# Fitting a helical minibinder to a DUF4913 protein

How does a small protein hold on to a surface that is both greasy and acidic? Our site, on a DUF4913 domain-containing protein from Micrococcales, combines a glutamate-rich helical region with a proline-rich loop. Its aromatic and proline rings offer nonpolar surface, while its carboxylates need water or polar partners.

Target sequence: MTDSFDFDSPEFEGEEQPTQEAPTQEAPTLFYGTVDEFVREHLRFKYRRTVGRPGRADLRWKAAWWESEEAISRLESIWRTWENARQDPIGLSDWWINHCDRQMAVLLSSTGPFAQSDDENKPGDPLPYAPPPAHFFEPERPA

Starting binder, 81 residues: QSEAERLLRRMKELEREQLEIAKKMRPLRRKFLANNPGLDPSSEEVQRNSPDYRSYQRNFRKLIRLHREYVKVYKKYKKAQ

A model of the two together, with the target as the first chain:
């Protein structure tokens, strides 16, 4: 030892060591319970873009995004890949580049699912949002 | 107050109807996806040719109409208070 029976790193000294990240025997629980919660509480604030009719903006979005079955599917993918990515130090960079940016490019396109929307916002605002019908999305984690 | 009570009662009716439609809609979507792996659900040809998707779509549209009515009634309820 180091004389070291005494040698080691300080994390062995005098205190319980909870630093072993307990091996997770189960899949991580979801941070958001539905795709709607993810859009409402996270995505619309993290992916701010100016949207509006032709002549007012280049990008399109609908506050009631859940009226588009395509948008629901793409946003579910963005959400669930985010849930996976948040567990990994490099995962969020991959999520931005390979999942979020690619899906949002389709959703915001003037030829995408929101091409007929007149909804608009101002520069710097979150994406427009309107709540879905009650019970439209069933929670995927315990309330 | 009587008007507000009537509008609140209508809102509760609409919420109940939305719940019933949502309960039917979700299994239909799951069934369609399970029966049609790898299909592009946005394709009009796929949509026309899938009875499960057509049934889901009818319920989806009905839920949207009920929600729009709920929003209209809610706005009247706020004014009646």
């Amino acid at each position: 030892m180091t004389d070291s029976f005494d040698f080691d790193s300080p994390e062995f000294e005098g205190e319980e060591q909870p630093t072993q990240e307990a091996p997770t025997q189960e899949a991580p629980t979801l941070f958001y319970g539905t795709v709607d919660e993810f859009v409402r509480e996270h995505l619309r604030f993290k992916y701010r873009r100016t949207v509006g009719r032709p002549g007012r903006a280049d990008l399109r979005w609908k506050a009631a995004w859940w009226e588009s079955e395509e948008a629901i599917s793409r946003l579910e993918s963005i959400w669930r890949t985010w849930e996976n990515a948040r567990q990994d130090p490099i995962g969020l960079s991959d999520w931005w580049i390979n999942h979020c940016d690619r899906q949002m490019a389709v959703l915001l396109s003037s030829t995408g699912p929101f091409a007929q929307s007149d909804d608009e916002n101002k520069p710097g605002d979150p994406l427009p949002y309107a709540p879905p019908p009650a019970h439209f999305f069933e929670p995927e984690r315990p309330a | 107050q009587s008007e507000a009570e009537r509008l609140l009662r209508r809102m509760k009716e609409l919420e109940r109807e939305q719940l019933e439609i949502a309960k039917k809609m979700r299994p239909l979507r799951r069934k369609f996806l399970a029966n049609n792996p790898g299909l592009d659900p946005s394709s009009e040809e796929v949509q026309r040719n899938s009875p499960d998707y057509r049934s889901y779509q009818r319920n989806f549209r009905k839920l949207i109409r009920l929600h729009r009515e709920y929003v209209k009634v809610y706005k009247k309820y706020k004014k009646a208070q």

Every structure and outcome here is computed, with designs judged on their predicted interfaces and not by experiment.

## Helix 1 beside the proline-rich loop

Problem: What happens when we change the binder's glutamine 18 to arginine?

Solution: The design ranks worse and is dropped. Gln18 grazes the target's Pro133 and Ala134, whereas the arginine version cannot be placed reliably. A long, positive side chain may suit this spot poorly.

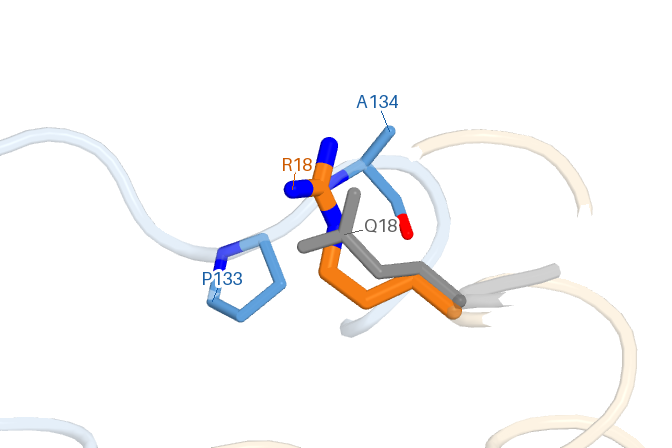
Glutamine 18 to arginine, overlaid on the earlier pose near Pro133 and Ala134, with the old side chain gray, the new one orange and target residues blue. In every panel, a dashed line is a polar contact in that particular model; the description keeps to bonds found in a majority of the models.

Problem: And glutamine 18 to glutamate?

Solution: This is a far better predicted binder and becomes the best design so far. Glu18 brushes the target's Pro133 and Ala134 just as glutamine does, so contacts do not explain the gain. With shape nearly unchanged, negative charge is a plausible cause.

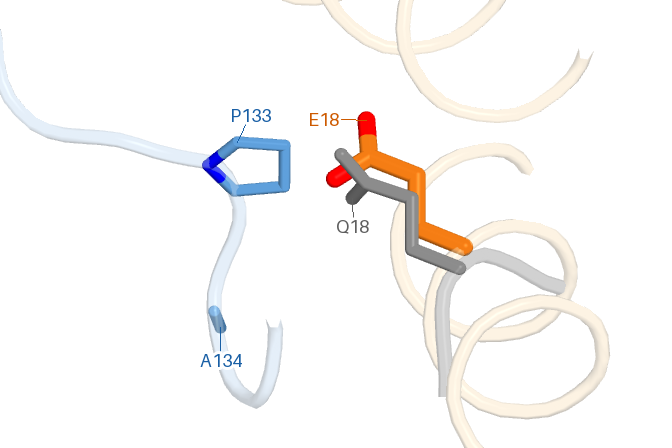
Glutamine 18 to glutamate, beside the target's Pro133 and Ala134.

## The connecting loop and the rim of the site

Problem: What does proline 41 to leucine do in the binder's loop?

Solution: The ranking holds about level, so proline stays. Pro41 skims the target's Ser73, while leucine rests against its Glu69. That fuller contact brings no evident benefit.

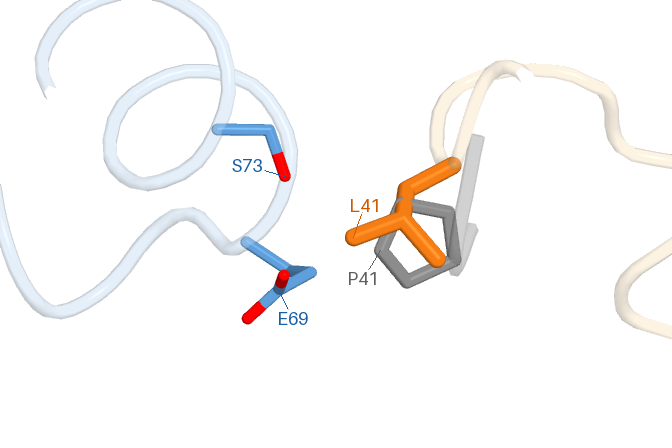
Proline 41 to leucine, with the target's Glu69 and Ser73.

Problem: How does arginine 68 to tyrosine fare in helix 3?

Solution: It ranks worse and is set aside. Arg68 forms a salt bridge with the target's Glu67, though it also lies near the positive Lys62. Tyrosine leans on Glu67 and hydrogen-bonds to it, and the binder's Arg26 gains a bridge to the target's Glu138. These apparently fail to make up for the lost charge pair.

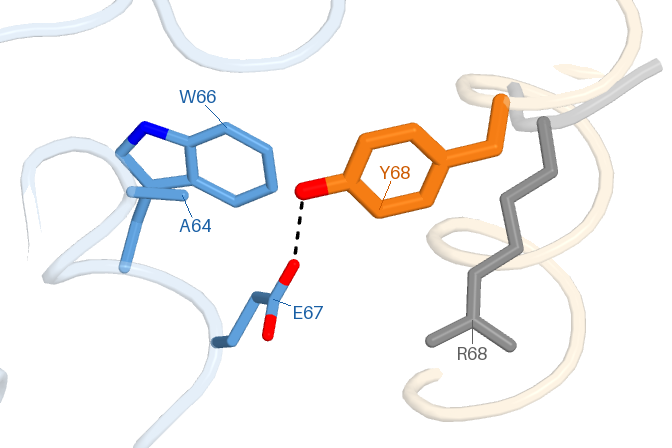
Arginine 68 to tyrosine near the target's Ala64, Trp66 and Glu67, with the old binder overlaid on the new pose.

Problem: Back in helix 1, what about glutamate 18 to aspartate?

Solution: The design ranks far worse, and glutamate remains. Aspartate keeps the charge but is one carbon shorter, grazing the target's Pro133 and no longer Ala134. Reach may matter, as may aspartate's weaker preference for helices.

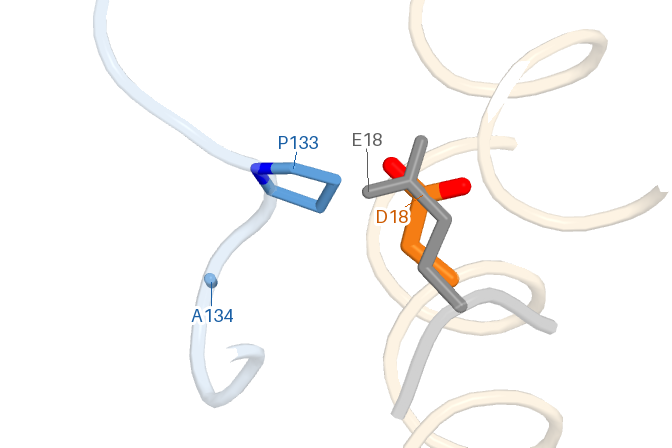
Glutamate 18 to aspartate, near the target's Pro133 and Ala134.

## Helix 3 and the patch around Trp66

Problem: What follows from changing arginine 68 to leucine?

Solution: We get a far poorer predicted binder, with no dependable pose, and discard it. Leucine can offer the target's Glu67 neither arginine's salt bridge nor tyrosine's hydrogen bond, which suggests this position needs a polar, preferably positive, group.

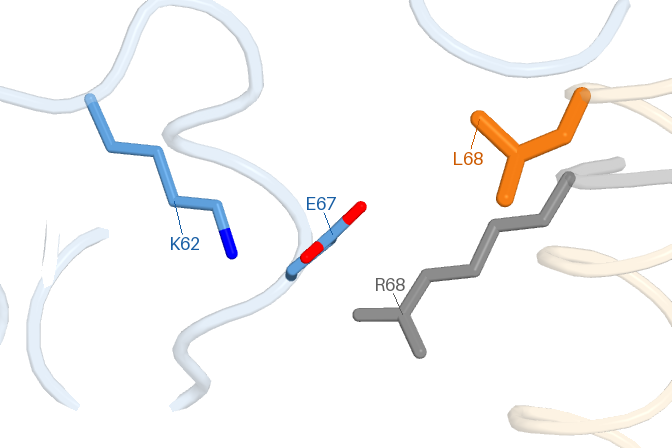
Arginine 68 to leucine, with the target's Lys62 and Glu67.

Problem: One residue earlier, how does histidine 67 to isoleucine perform?

Solution: Far worse, so histidine stays. The binder's His67 lies against the target's Trp66 and Pro133, and with isoleucine the complex becomes uncertain. A flat ring probably fits those rings better than a branched chain does.

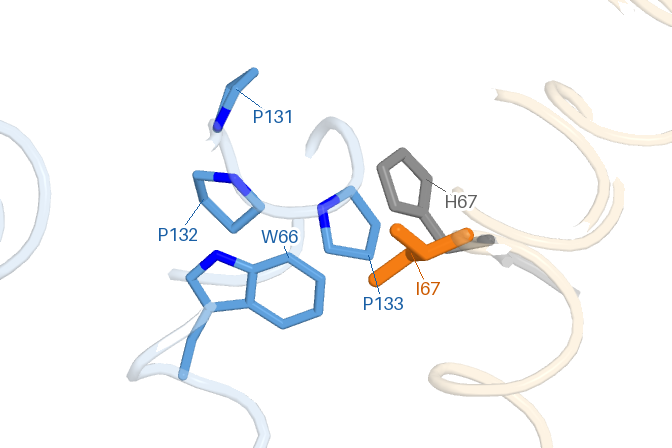
Histidine 67 to isoleucine, overlaid on the earlier pose beside the target's Trp66, Pro131, Pro132 and Pro133.

## Along helix 1

Problem: What is the effect of lysine 24 to leucine?

Solution: The replacement ranks worse and is not kept. Neither side chain makes lasting contact with the target, leaving the decline unexplained by the interface.

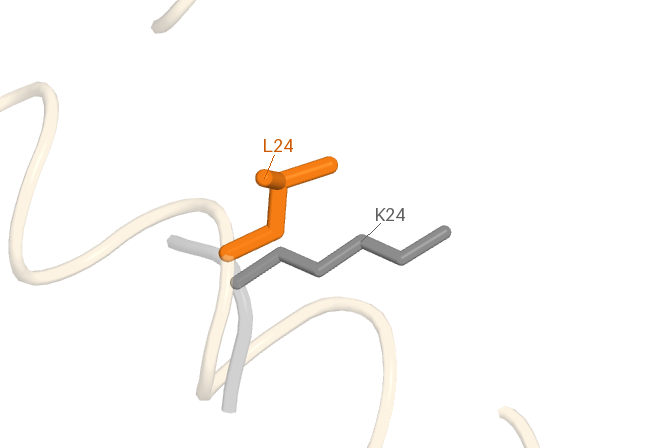
Lysine 24 to leucine, with no target residue close enough to draw.

Problem: Further along, what about asparagine 35 to glycine?

Solution: This design is a poorer predicted binder, so asparagine remains. Neither residue engages the target consistently, though glycine's flexibility might loosen the end of the helix.

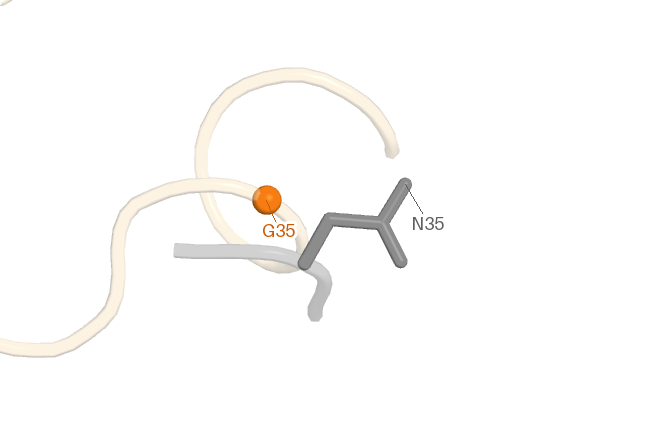
Asparagine 35 to glycine, with no target residue in drawing range.

Problem: Where does glutamate 18 to asparagine rank?

Solution: It ranks far worse and is dropped. Like aspartate, asparagine brushes the target's Pro133 but misses Ala134. Among the residues tried here, only glutamate combines negative charge with enough length, and both seem to count.

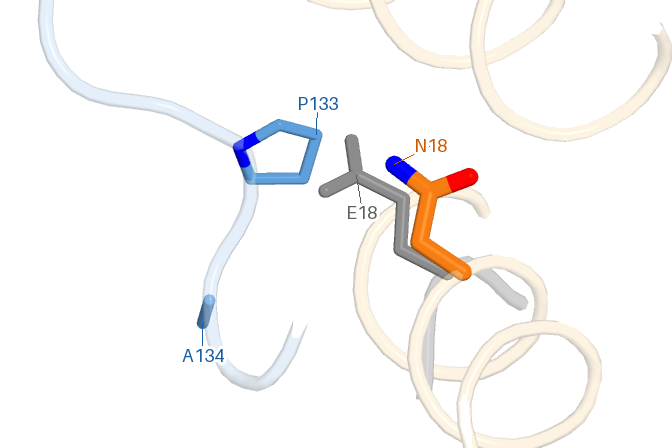
Glutamate 18 to asparagine, near the target's Pro133 and Ala134.

## Helix 3 and the loop before it

Problem: How does the design respond to glutamine 57 to arginine?

Solution: It ranks worse, and we keep glutamine. Gln57 has no regular partner on the target, and arginine only just reaches Glu69, without a salt bridge. Meanwhile, the binder's Phe60 loses contact with the target's Ile72, a possible source of the decline.

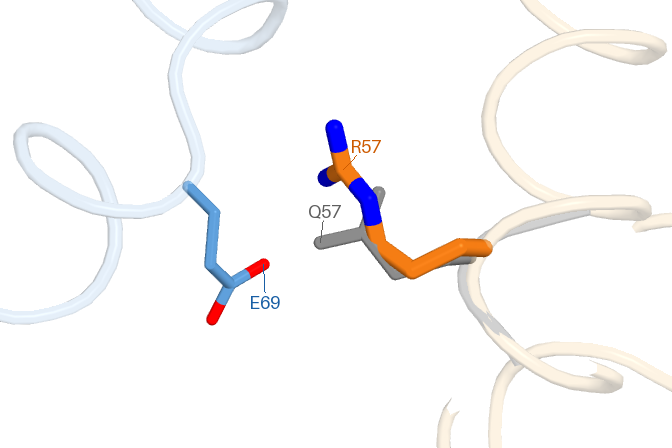
Glutamine 57 to arginine, with the target's Glu69.

Problem: What comes of isoleucine 64 to methionine?

Solution: A far poorer predicted binder, which we reject. Both side chains sit against the target's Trp66, Glu67 and Phe136, and the binder's Arg68 even moves away from the like-charged Lys62 of the target. The contacts give no explanation, but isoleucine's stiffer, branched shape may fit more snugly.

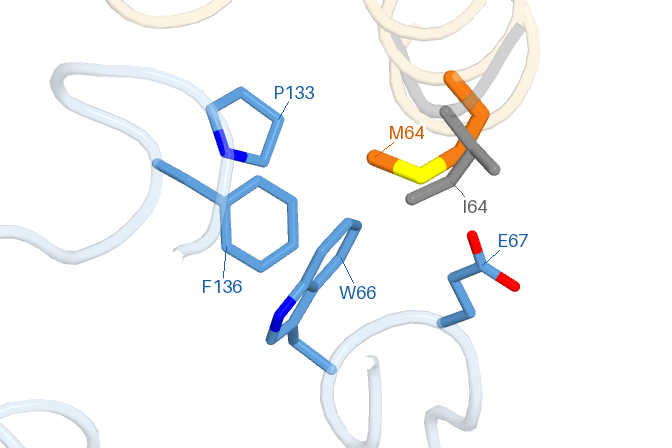
Isoleucine 64 to methionine, among the target's Trp66, Glu67, Pro133 and Phe136.

Problem: In the binder's loop, what does serine 42 to alanine do?

Solution: The design ranks worse, so serine stays. Its faint contact with the target's Glu69 disappears with alanine, hinting that a hydroxyl is useful beside this acidic surface.

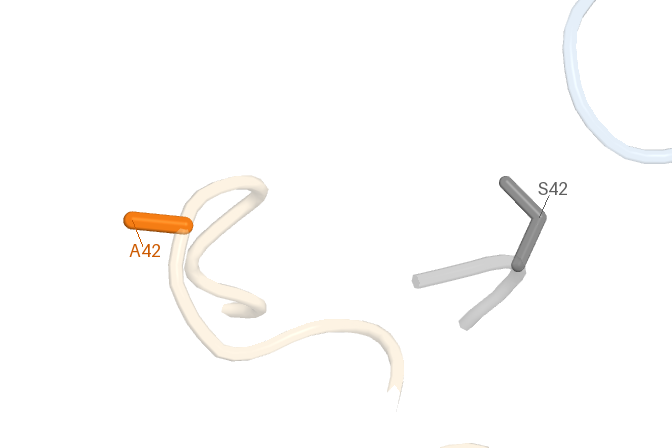
Serine 42 to alanine, with the old binder overlaid on the new pose and no target residue close enough to draw.

Problem: What happens with phenylalanine 60 to methionine in helix 3?

Solution: This ranks better and is now the best design so far. Phe60 meets the target's Glu67, Ile72 and Phe136, and methionine trades Ile72 for Trp66.

Helix 1 adjusts too. The binder's Glu18 settles against the target's Pro133, while Ala22 gains contact with Phe136. The binder's Leu19 and Ala22 leave the target's His135, and Arg26 takes over from Arg30 in pairing with Glu138. A flexible chain at position 60 may let both helices seat more comfortably.

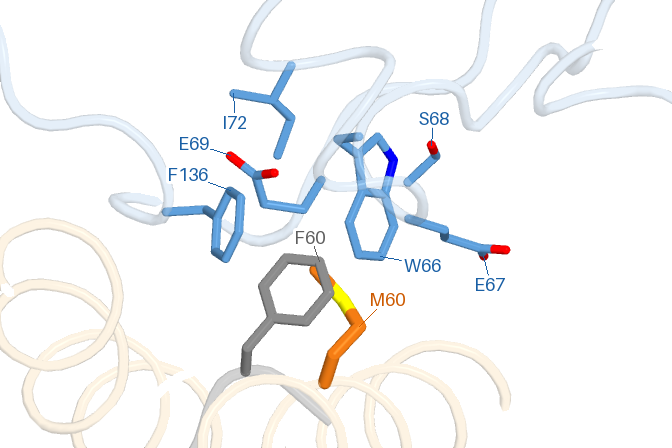
Phenylalanine 60 to methionine, with the target's Trp66, Glu67, Ser68, Glu69, Ile72 and Phe136.

## The acidic helix and the binder's flanks

Problem: How does arginine 29 to lysine compare in helix 1?

Solution: It is a far poorer predicted binder, and arginine stays. Arg29 forms salt bridges with the target's Glu69 and Glu76 and hydrogen-bonds to Ser73. Lysine retains only Glu69, probably because its amine cannot span the partners that arginine's broad tip can.

The pose also shifts. The binder's Glu18 slips off the target's Pro133, and Ala22 and Met25 leave Phe136. New contacts do not compensate: the binder's Leu19 meets the target's His135, while Tyr56 and His67 hydrogen-bond to its Glu69 and Pro131 backbone, respectively.

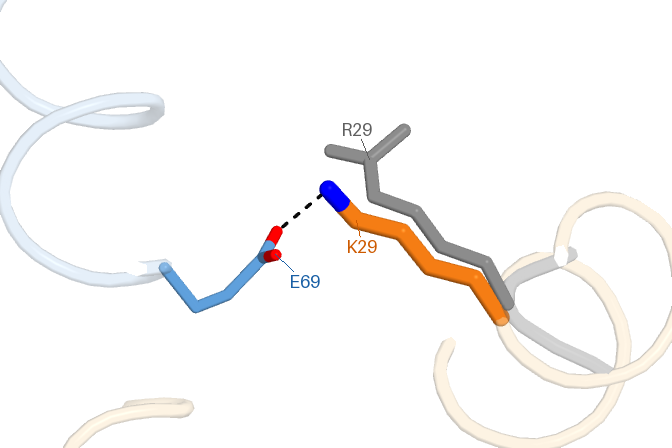
Arginine 29 to lysine near the target's Glu69, with the old binder overlaid on the new pose.

Problem: Next door, what about arginine 30 to alanine?

Solution: The rank barely moves, and the replacement is not adopted. In the best design so far, Arg30 no longer has a stable partner on the target, and alanine finds none either.

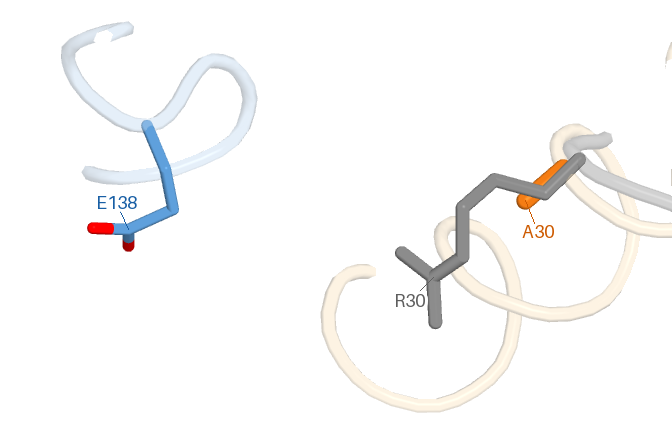
Arginine 30 to alanine, with the target's Glu138.

Problem: Late in helix 3, what does lysine 78 to arginine bring?

Solution: Essentially no change in rank, so lysine remains. The charge is preserved, and neither residue holds a contact with the target.

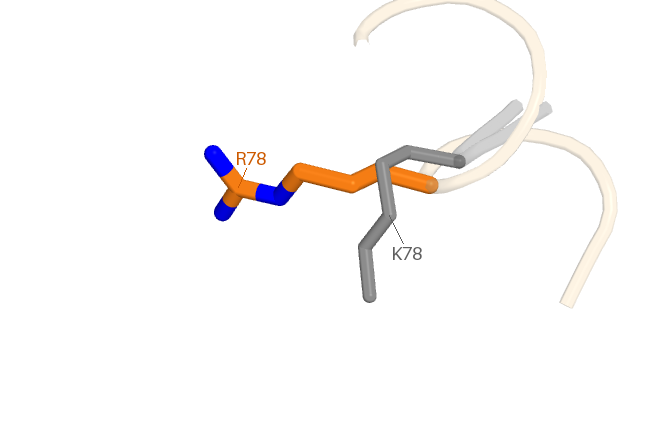
Lysine 78 to arginine, with no target residue near enough to show.

Problem: How does tyrosine 56 to tryptophan do in the same helix?

Solution: It ranks about the same, and we keep tyrosine. Both rings lie against the target's Glu69, with tryptophan also reaching Ile72. Elsewhere, the binder's Arg29, Tyr53 and Asp40 gain contacts with the target's Ile72, Glu69 and Arg74, respectively, the last a salt bridge. More contacts need not mean stronger predicted binding.

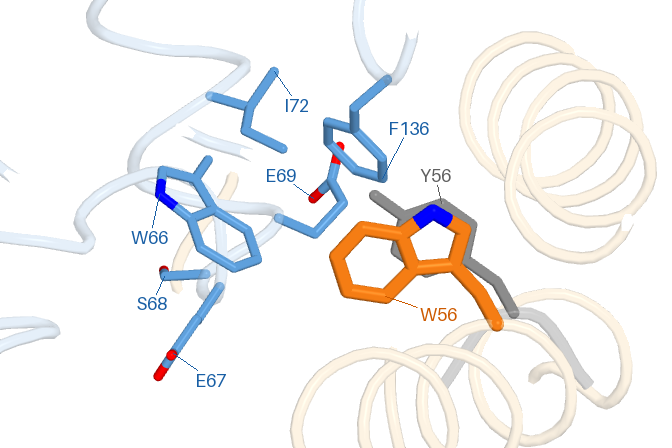
Tyrosine 56 to tryptophan, with the target's Trp66, Glu67, Ser68, Glu69, Ile72 and Phe136.

Problem: What is the result of arginine 29 to alanine?

Solution: The design ranks far worse and is discarded. Its placement is unreliable, and a methyl group cannot reproduce arginine's bonds to the target's Glu69, Ser73 and Glu76. Together with the lysine result, this suggests that the whole network matters.

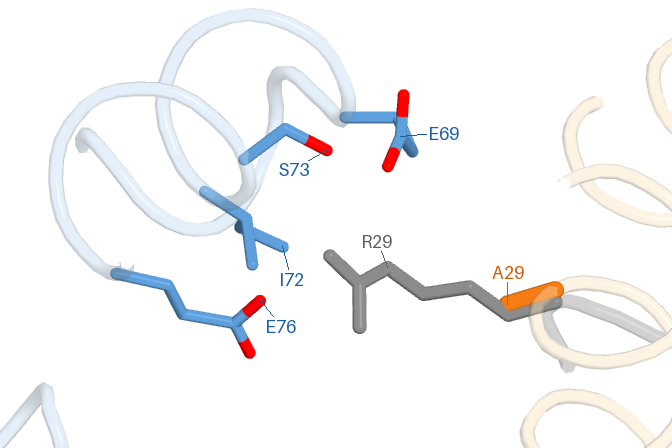
Arginine 29 to alanine, overlaid on the earlier pose beside the target's Glu69, Ile72, Ser73 and Glu76.

## The whole interface

The best design overall carries glutamine 18 to glutamate and phenylalanine 60 to methionine. It is a far better predicted binder than the starting design, with a confidently modelled interface.

Final sequence: QSEAERLLRRMKELEREELEIAKKMRPLRRKFLANNPGLDPSSEEVQRNSPDYRSYQRNMRKLIRLHREYVKVYKKYKKAQ

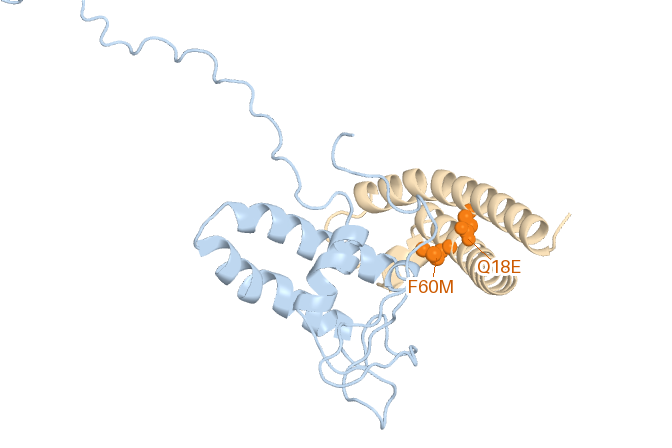
The final complex, with the target pale blue, the binder pale orange and side chains that differ from the start as orange spheres.

The predictions favor close-fitting side chains over the target's Trp66, Pro133 and Phe136: flexible methionine at binder position 60, branched isoleucine at 64 and histidine's flat ring at 67. The binder's Ala22, Met25 and Leu63 complete this patch, though no design tests them directly. At 18, beside the target's Pro133, glutamate is preferred.

Facing the target's acidic helix, the predictions favor arginine at 29, spanning Glu69, Ser73 and Glu76, and arginine at 68, near Glu67. The binder's Ser42 suits a polar role, hydrogen-bonding to the target's Glu70 in the final model, while the untested Arg26 pairs with Glu138. Either tyrosine or tryptophan serves at 56.

They argue against shortening or neutralizing Glu18, swapping Arg29 even for lysine, removing the charge at 68, or adding an arginine at 18 or 57 simply because the target is acidic. Positions off the interface also deserve care, since leucine at 24 and glycine at 35 both rank worse.